# Editing an antibody Fv against a ubiquitin Mut7-C domain-containing protein

The target is a ubiquitin Mut7-C domain-containing protein from Clostridiaceae, possibly a single domain of it.

Target sequence: MIKVNAKAFAMLSKYIETNKNFEILVEEGSTLRDVLNKLGLPEDEIFTCTINGENATLDDKVKDGDNVGFYPYLGGG

Starting Fv, numbered sequentially along each chain: VH: EVTLKESGPALVKPTQTLTLTCTFSGFSLDDEYNMVGWIRQPPGKALEWLANIGVEDVKFYNPSLKNRLTISKDTSKNQVVLTMTNMDPVDTATYYCARVRTNAFDVWGQGTMVTVSS VL: DIQMTQSPSSLSASVGDRVTITCLASEDIRDRLAWYQQKPGKAPKLLIYAADTLQSGVPSRFSGSGSGTDYTLTISSLQPEDFATYYCQQMFTTVVTFGGGTKVEIK

Structure prediction before any mutation:
């Protein structure tokens, strides 16, 4: 199991119990999609995501101690 | 009231680096709903997007220019800075900064004309 | 990248005419489409976002419609101040692209 520090921005924060960064435990070799699913975030509302401040995709793998961010589409669509 | 204003040199020589500053008021880049972007327009030509920057320094670049562009922000000064390296006469354009909201550029600066002379 | 093809590239019209401008995306952009008006020497002005939502302060003669890949801007009764160039823009992806523009001229 590895630890990932996750944050969801804007209206996505309502799917998470707190506004704090989340420590999430996932299996080694997990992807951003696996983290997203564990947080209960809807994939079709994700505009982009990041690993350690760099642009990433939901298929990218995470490592122990990574900081990940999930960014929604902003506004109507 | 939301305003943005571009500043920088009007004339740049080929190969030089262009640095443009966008100073804005009436909103903050600490607000997760805002981004700031840069768009250029060569005389008589269509709009071309360059880059966006948002909360936590999330950044997006036009892929055709990504090796030449750097976008940064100073949230405490309400400023966004764009640098573009290796300028060429084809880069002559009016450069705009604009606020991104609703997946659109809802407020624009007046633009600044940058001429790259050979 | 998503290509945005605007048509026509220019048109001539009279005051009071109904004007339509089309924008074709190379793939489904799920209504993440905006329309802008630009007058000579001025910055663009947002008219429509989310394909069909009128920006605050924009006259109701402007409307947006469409879905998927096909989008339309309509001016129901052209006014003298509407002679300008119009652009569509998608931000469905993080790479933003604009249409080539449509110049609306007085007949």
């Amino acid at each position: 199991m590895i630890k990932v520090n996750a944050k969801a921005f804007a209206m996505l924060s309502k799917y998470i119990e707190t506004n704090k960064n989340f420590e999430i435990l996932v299996e080694e070799g997990s992807t951003l999609r696996d983290v997203l699913n564990k947080l209960g975030l809807p994939e079709d509302e994700i505009f982009t995501c990041t690993i350690n401040g760099e642009n990433a995709t939901l298929d990218d793998k995470v490592k122990d101690g990574d900081n990940v961010g999930f960014y929604p589409y902003l506004g109507g669509g | 009231e939301v305003t943005l204003k571009e500043s920088g040199p009007a004339l740049v020589k080929p190969t030089q680096t262009l640095t443009l500053t966008c100073t804005f008021s009436g909103f903050s880049l600490d607000d997760e709903y805002n981004m700031v972007g840069w768009i250029r327009q060569p005389p008589g030509k269509a709009l071309e997007w360059l880059a966006n920057i948002g909360v936590e320094d999330v950044k997006f670049y036009n892929p055709s220019l990504k090796n030449r562009l750097t976008i940064s922000k100073d949230t405490s000064k309400n400023q966004v800075v764009l640098t573009m390296t290796n300028m060429d006469p084809v880069d002559t354009a009016t450069y705009y900064c604009a606020r991104v909201r609703t997946n659109a550029f809802d407020v624009w600066g007046q633009g600044t004309m940058v001429t790259v002379s050979s | 990248d998503i290509q945005m093809t605007q048509s026509p590239s220019s048109l001539s019209a009279s005051v009071g005419d109904r004007v339509t401008i089309t924008c074709l995306a190379s793939e489904d952009i799920r209504d993440r489409l905006a329309w802008y008006q630009q007058k000579p020497g001025k910055a663009p002005k947002l008219l429509i976002y989310a394909a069909d939502t009128l920006q605050s302060g924009v006259p109701s003669r402007f409307s947006g419609s469409g879905s998927g890949t096909d989008y339309t801007l309509t001016i129901s009764s052209l006014q003298p101040e509407d002679f300008a160039t119009y652009y569509c823009q998608q931000m469905f992806t993080t790479v933003v692209t604009f249409g080539g523009g449509t110049k609306v001229e007085i007949k």

None of these antibodies has been made or assayed; all structures and binding outcomes are predictions.

## Trial 1: light Arg32Tyr

Light Arg32, in CDR-L1, rests against target Tyr73. Tyrosine here is predicted to stabilize the complex, and this design becomes the parent. The ring keeps that contact and reaches target Gly76 and Gly77, while heavy Asn103 gains a hydrogen bond to the target Gly75 backbone. A flat ring probably suits this exposed, glycine-rich tail.

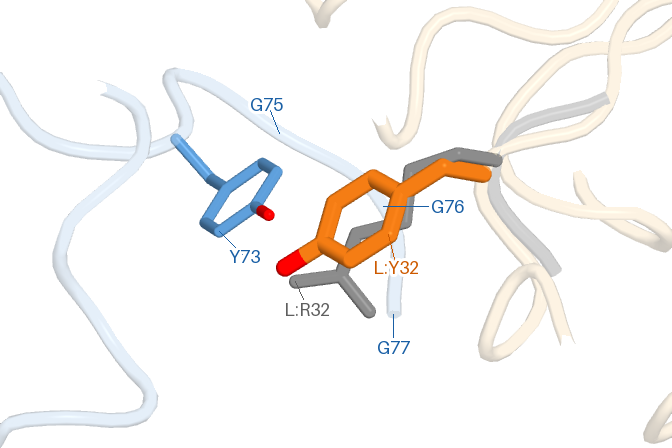
Light Arg32Tyr, with the old side chain gray, the new one orange, and target Tyr73 and Gly75 to Gly77 blue. Throughout, dashed lines are the polar contacts of just the one model drawn; the discussion ignores those that don't recur across predictions.

## Trial 2: heavy Asn103Gln

In CDR-H3, heavy Asn103 touches target Tyr73 and hydrogen-bonds to the backbone of target Leu74 and Gly75. Predicted binding is greatly improved, and the edit is kept. Glutamine gives up the Gly75 bond but adds packing and a backbone-to-backbone bond with Leu74. Its extra methylene may let the loop settle better along the tail.

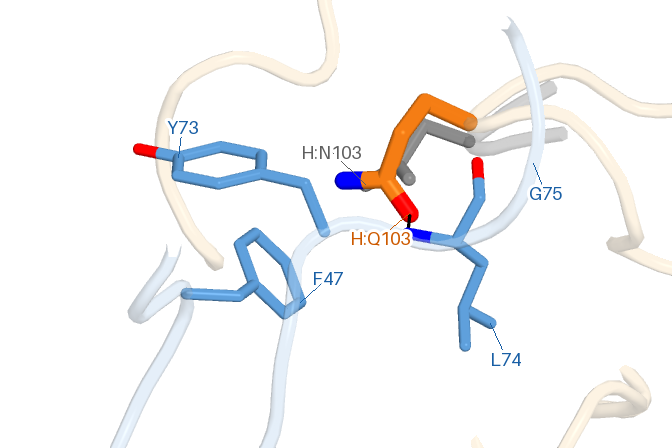
Heavy Asn103Gln beside target Tyr73, Leu74 and Gly75.

## Trial 3: heavy Glu32Arg

Heavy Glu32, in CDR-H1, contacts target Phe9 and Ala10, bonds to the Ala10 backbone and forms a salt bridge with target Lys20. Arginine ranks far worse, so the parent stays. Only the Ala10 packing survives, and heavy Tyr33 loses its bond to the target Met11 backbone. Reversing the charge near a lysine is a likely cause.

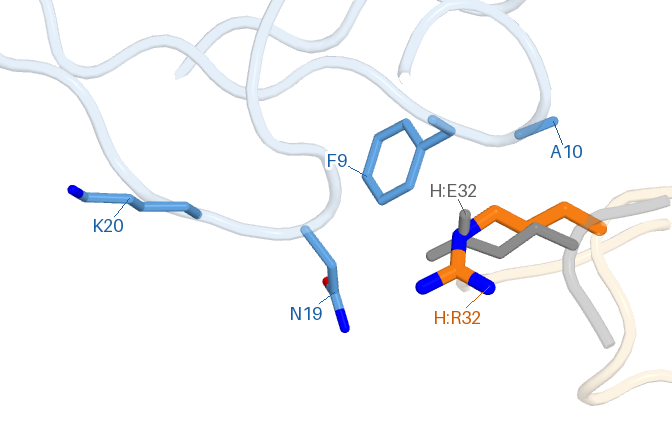
Heavy Glu32Arg with target Phe9, Ala10 and Lys20.

## Trial 4: heavy Glu56Trp

Heavy Glu56, in CDR-H2, makes a salt bridge with target Lys7 and lies against target Phe9. The edit is predicted to destabilize the complex and is dropped. Tryptophan touches both residues without pairing charges, and heavy Gln103 loses its backbone-to-backbone bond with target Leu74. The bulky ring may shift how the antibody sits.

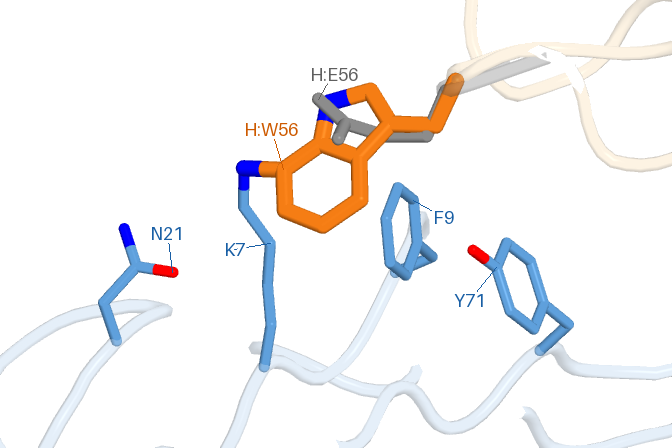
Heavy Glu56Trp near target Lys7 and Phe9.

## Trial 5: heavy Gly54Leu / light Phe92Val

Heavy Gly54, in CDR-H2, has no stable target contact; light Phe92, in CDR-L3, meets target Tyr73 through packing and a backbone hydrogen bond. The pair ranks better and is carried forward.

Leucine reaches target Tyr71, and valine preserves both Tyr73 interactions. Heavy Met35 replaces heavy Phe60 against target Phe47, and light Arg30 bonds to Tyr73. The salt bridge to target Lys7 and the backbone-to-backbone bond with target Leu74 disappear. Filling space beside Tyr71 may outweigh those losses, though neither edit is tested alone.

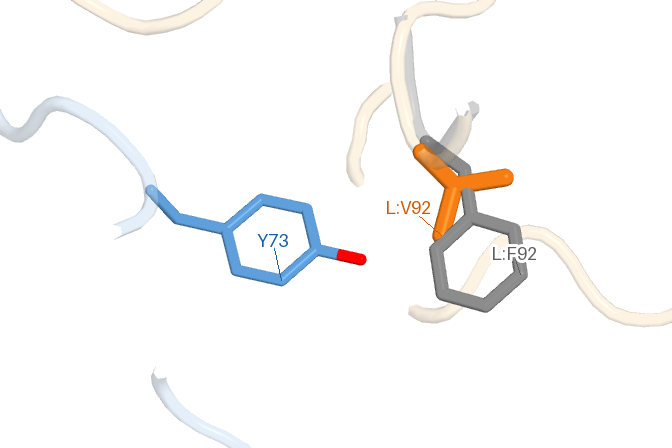
Light Phe92Val beside target Tyr73.

## Trial 6: heavy Glu32Tyr / heavy Tyr33Phe

Heavy Glu32 touches target Phe9 and Ala10, bonding to the Ala10 backbone and now to target Asn19. Neighboring heavy Tyr33 covers target Ala10 and Met11. Predicted binding is reduced, and neither edit is kept. The new tyrosine lacks the Ala10 bond, phenylalanine holds only Met11, and heavy Val55 leaves target Tyr71. Removing either the acid or the Tyr33 hydroxyl could be responsible.

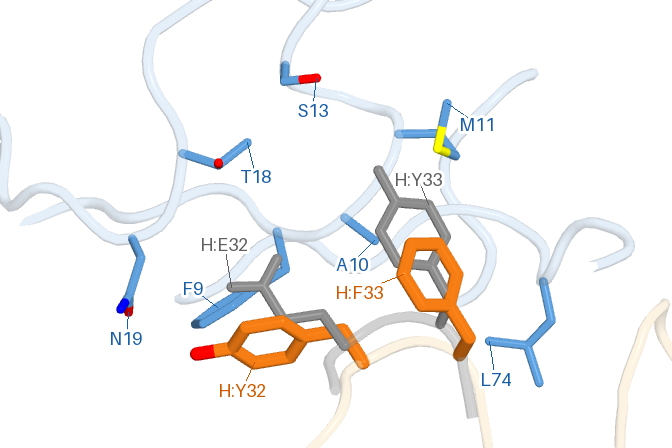
Heavy Glu32Tyr / heavy Tyr33Phe with target Phe9, Ala10, Met11 and Asn19.

## Trial 7: light Thr94Ile

Light Thr94, in CDR-L3, sits against target Phe47. Isoleucine ranks worse and is set aside. It touches the same ring, so the contacts leave the result unexplained.

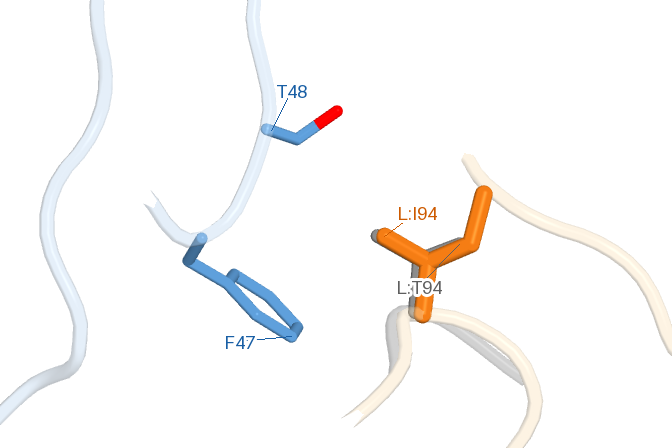
Light Thr94Ile near target Phe47 and Thr48.

## Trial 8: heavy Glu32Leu

Leucine replaces heavy Glu32, which contacts target Phe9, Ala10 and Asn19. The complex is predicted to be less stable, so glutamate stays. Leucine retains the packing but neither hydrogen bond, while heavy Val55 and light Val92 stop packing against target Tyr71 and Tyr73, respectively. This position seems to prefer an acid.

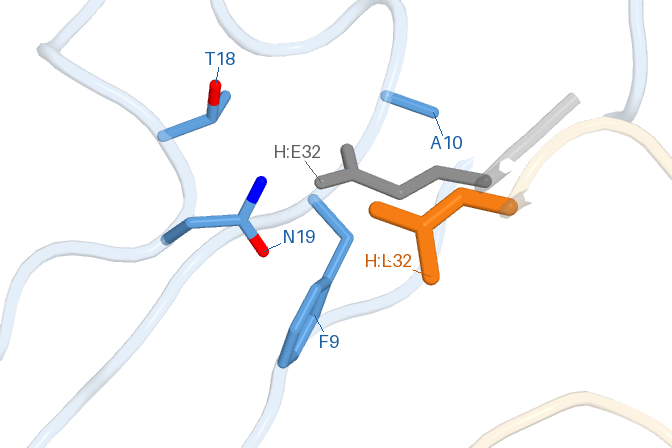
Heavy Glu32Leu with target Phe9, Ala10 and Asn19.

## Trial 9: heavy Val100Met

Heavy Val100, in CDR-H3, only grazes target Leu74. Methionine sharply reduces predicted binding and is discarded. It finds no lasting target contact. Heavy Phe60 regains target Phe47, but heavy Leu54, heavy Gln103 and light Val92 lose packing against target Tyr71, Leu74 and Tyr73, respectively. Compact, branched valine probably supports the shape of the binding loops.

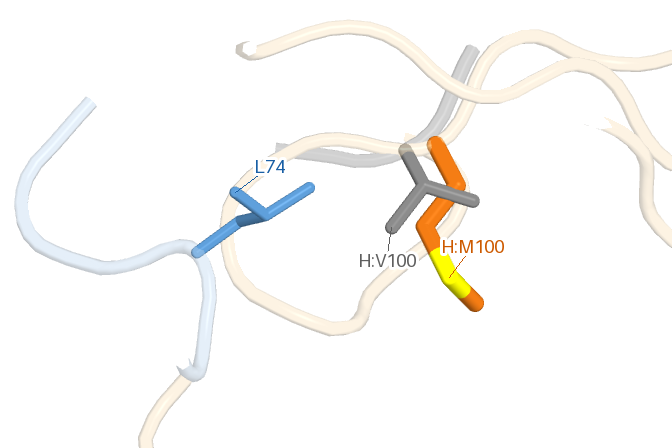
Heavy Val100Met near target Leu74.

## Trial 10: heavy Glu56Ile

Heavy Glu56 now lies against target Phe9 and Tyr71. With isoleucine, predicted binding is essentially unchanged, and the parent stays. Isoleucine touches only Tyr71. Heavy Glu32 releases target Phe9 and Ala10, while heavy Tyr33 gains target Tyr71 and Pro72, bonding to the latter's backbone. These shifts may cancel out.

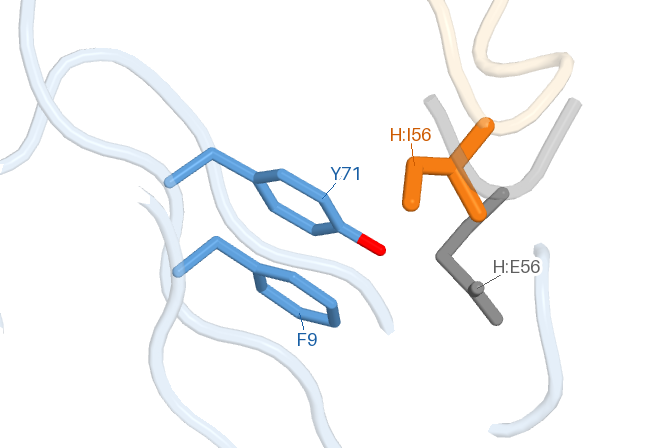
Heavy Glu56Ile beside target Phe9 and Tyr71.

## Trial 11: heavy Gln103Asn / light Val92Phe

Both edits restore starting residues. Heavy Gln103 contacts target Tyr73 and Leu74, and light Val92 contacts Tyr73. The combination ranks worse and is dropped. Asparagine still bonds to the Leu74 backbone but no longer packs there; phenylalanine keeps valine's contacts, and light Arg30 loses its Tyr73 bond. Trial 2 suggests that the shorter amide contributes to the decline.

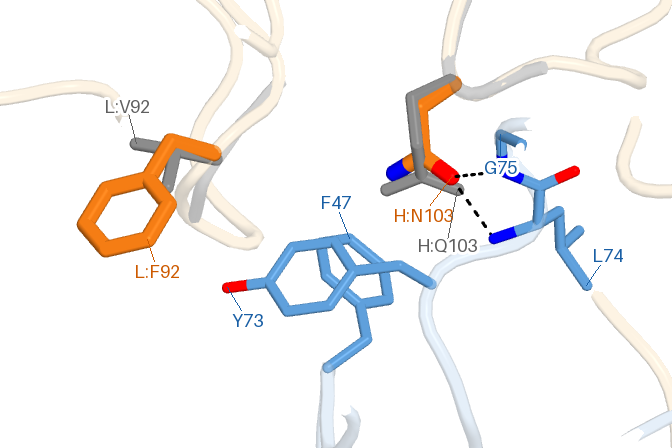
Heavy Gln103Asn / light Val92Phe with target Tyr73 and Leu74.

## Trial 12: heavy Asn34Val

Heavy Asn34, in CDR-H1, makes no consistent target contact. Valine improves predicted binding and joins the parent. It merely brushes target Leu74, but heavy Tyr33 gains packing with target Tyr71 and Pro72 and a bond to the Pro72 backbone. Heavy Glu32 lets go of target Phe9 and Ala10. The same exchange brings no gain in trial 10, so valine may also help the loop pack internally.

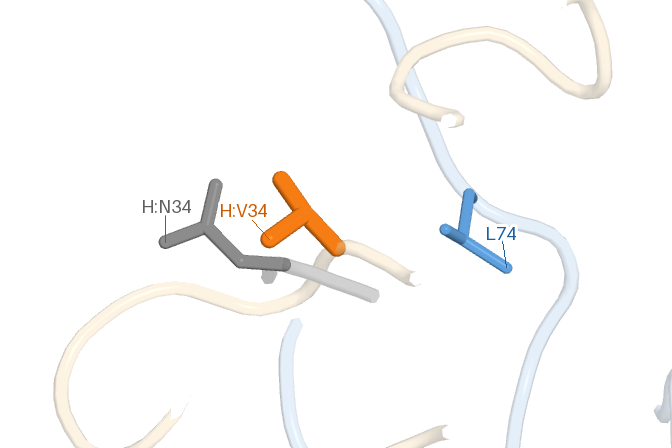
Heavy Asn34Val near target Leu74.

## Trial 13: heavy Arg101Tyr

In CDR-H3, heavy Arg101 skims target Leu74 and Gly75. Tyrosine ranks about level with the parent and is not adopted. Its new bond to Gly75 joins two backbones, suggesting that neither side chain contributes much directly.

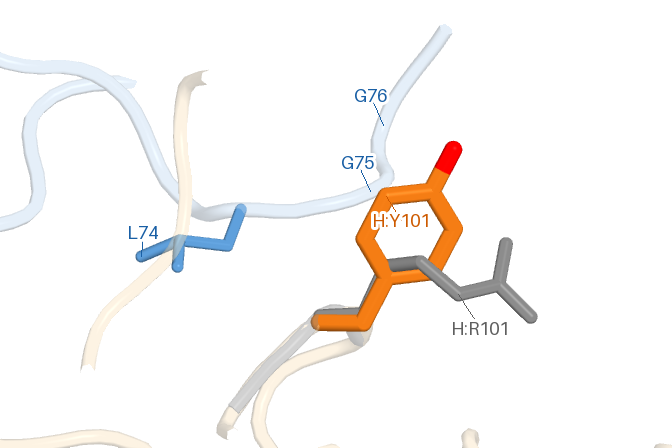
Heavy Arg101Tyr with target Leu74, Gly75 and Gly76.

## Trial 14: heavy Leu54Ile / light Tyr32Lys

Heavy Leu54 leans on target Tyr71, and light Tyr32 on target Tyr73. Together the edits are predicted to destabilize the complex, and both are rejected. Isoleucine loses Tyr71, while lysine keeps Tyr73. Light Arg30 adds packing there, and heavy Phe60 reaches target Asn55. Either the altered branching or the missing ring could explain the cost.

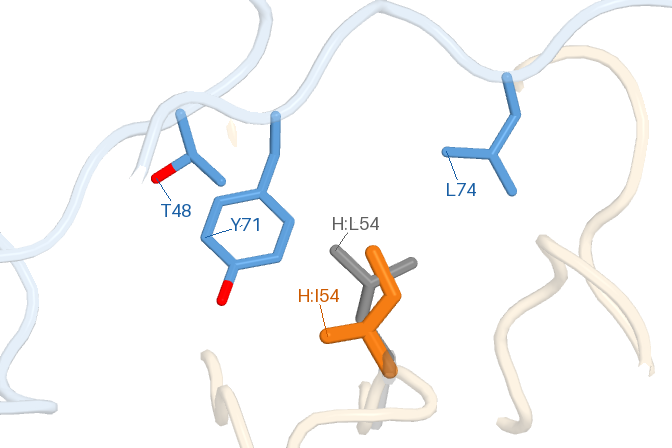
Heavy Leu54Ile with target Thr48, Tyr71 and Leu74.

## Trial 15: light Met91Leu / light Val92Leu

In CDR-L3, light Met91 has glancing contact with target Phe47 and Tyr73, and the light Val92 backbone bonds to Tyr73. The ranking hardly moves, so the parent stands. Leu91 packs against Phe47 and Leu92 against Tyr73, perhaps offset by the loss of light Arg30's bond to Tyr73.

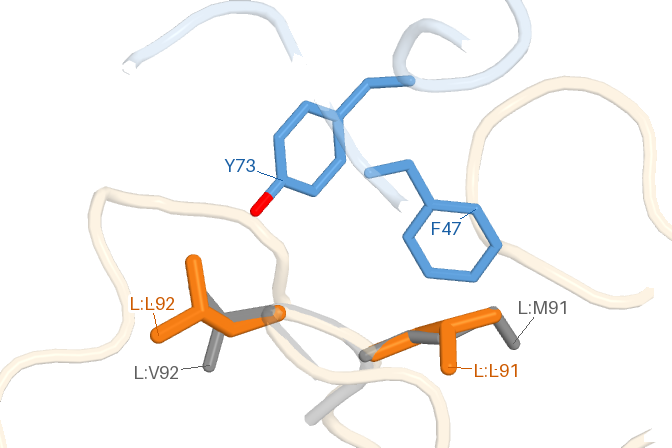
Light Met91Leu / light Val92Leu beside target Phe47 and Tyr73.

## Trial 16: heavy Leu54Glu

Glutamate replaces heavy Leu54, which rests on target Tyr71. The design ranks far worse, and leucine is retained. Glutamate scarcely reaches the ring, heavy Tyr33 loses target Pro72, and heavy Phe60 trades target Phe47 for Asn55. Partly burying a charge in this hydrophobic patch is probably costly.

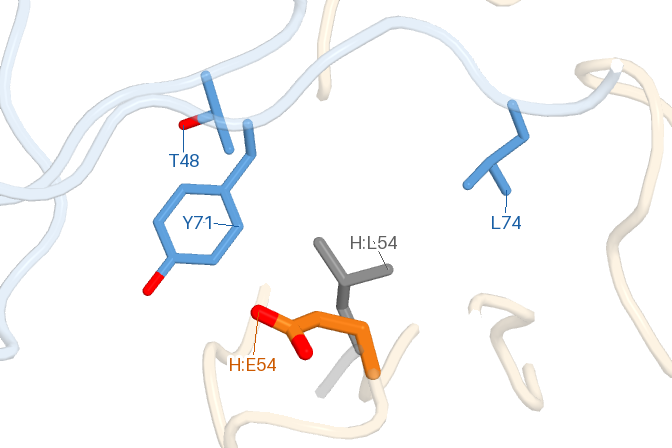
Heavy Leu54Glu with target Thr48, Tyr71 and Leu74.

## Trial 17: light Tyr32Trp

Light Tyr32 lies against target Tyr73. Tryptophan leaves predicted binding about unchanged, so tyrosine stays. The larger ring makes the same contact, suggesting that either aromatic residue suffices.

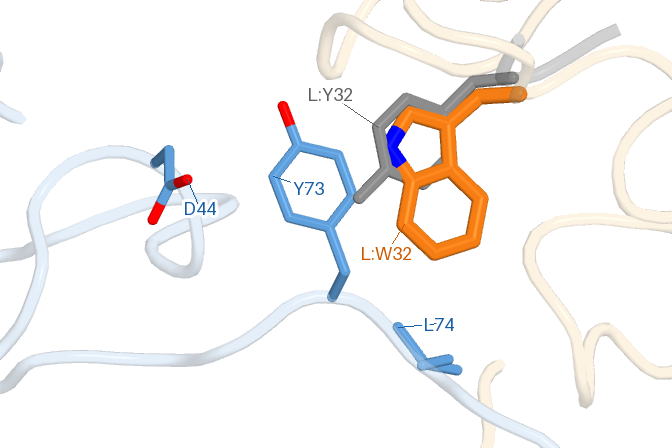
Light Tyr32Trp near target Asp44, Tyr73 and Leu74.

## Trial 18: heavy Phe60Leu

Heavy Phe60, in CDR-H2, covers target Phe47 and Thr48. Leucine ranks much like the parent and is not kept. It holds only Phe47, but light Thr94 picks up Thr48, which may compensate.

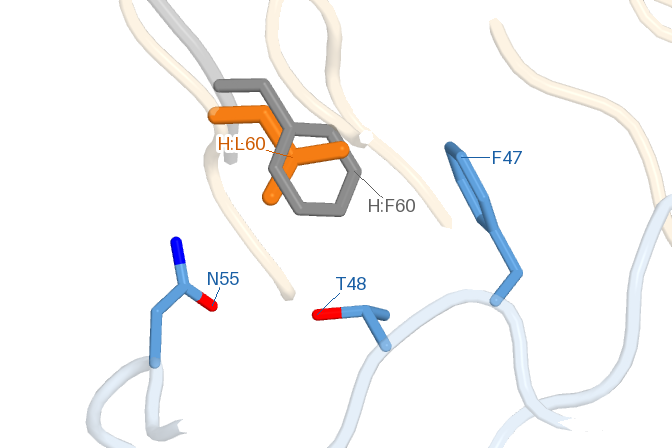
Heavy Phe60Leu with target Phe47, Thr48 and Asn55.

## Final design

The best design, from trial 12, ranks far better than the start. It carries heavy Asn34Val / Gly54Leu / Asn103Gln and light Arg32Tyr / Phe92Val, and its interface is predicted with confidence.

Final sequence: VH: EVTLKESGPALVKPTQTLTLTCTFSGFSLDDEYVMVGWIRQPPGKALEWLANILVEDVKFYNPSLKNRLTISKDTSKNQVVLTMTNMDPVDTATYYCARVRTQAFDVWGQGTMVTVSS VL: DIQMTQSPSSLSASVGDRVTITCLASEDIRDYLAWYQQKPGKAPKLLIYAADTLQSGVPSRFSGSGSGTDYTLTISSLQPEDFATYYCQQMVTTVVTFGGGTKVEIK

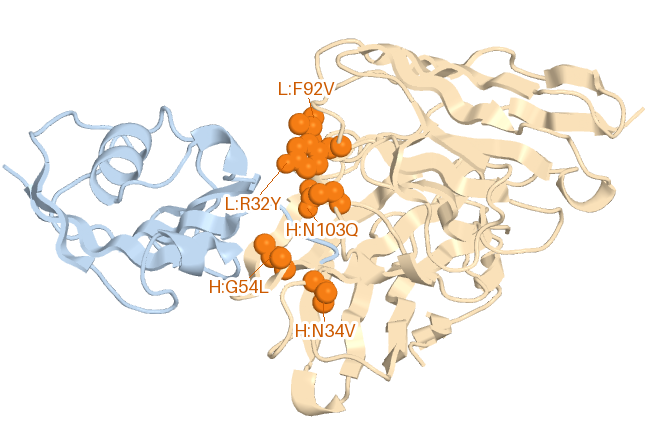
The final complex, with the target pale blue, the antibody pale orange and the edited side chains as orange spheres.

## What the target wants from a binder

The predictions favor hydrophobic cover for target Phe47 and Tyr71 to Leu74, with hydrogen bonds to the exposed backbone. Heavy Tyr33 and Gln103 supply both, bonding to target Pro72 and Leu74, respectively. Leucine is the favored residue at heavy 54, against target Tyr71. Target Tyr73 takes an aromatic ring at light 32, plus bonds from light Arg30 and the light 92 backbone. Heavy Met35, heavy Phe60 and light Thr94 surround target Phe47.

Beside these contacts, the predictions prefer valine at heavy 34 and 100. They tolerate isoleucine at heavy 56, leucine at heavy 60 and tyrosine at heavy 101. They disfavor glutamate at heavy 54, methionine at heavy 100, tryptophan at heavy 56 and isoleucine at light 94. Every design replacing heavy Glu32 ranks worse, especially with arginine, although all precede that residue's withdrawal from the interface.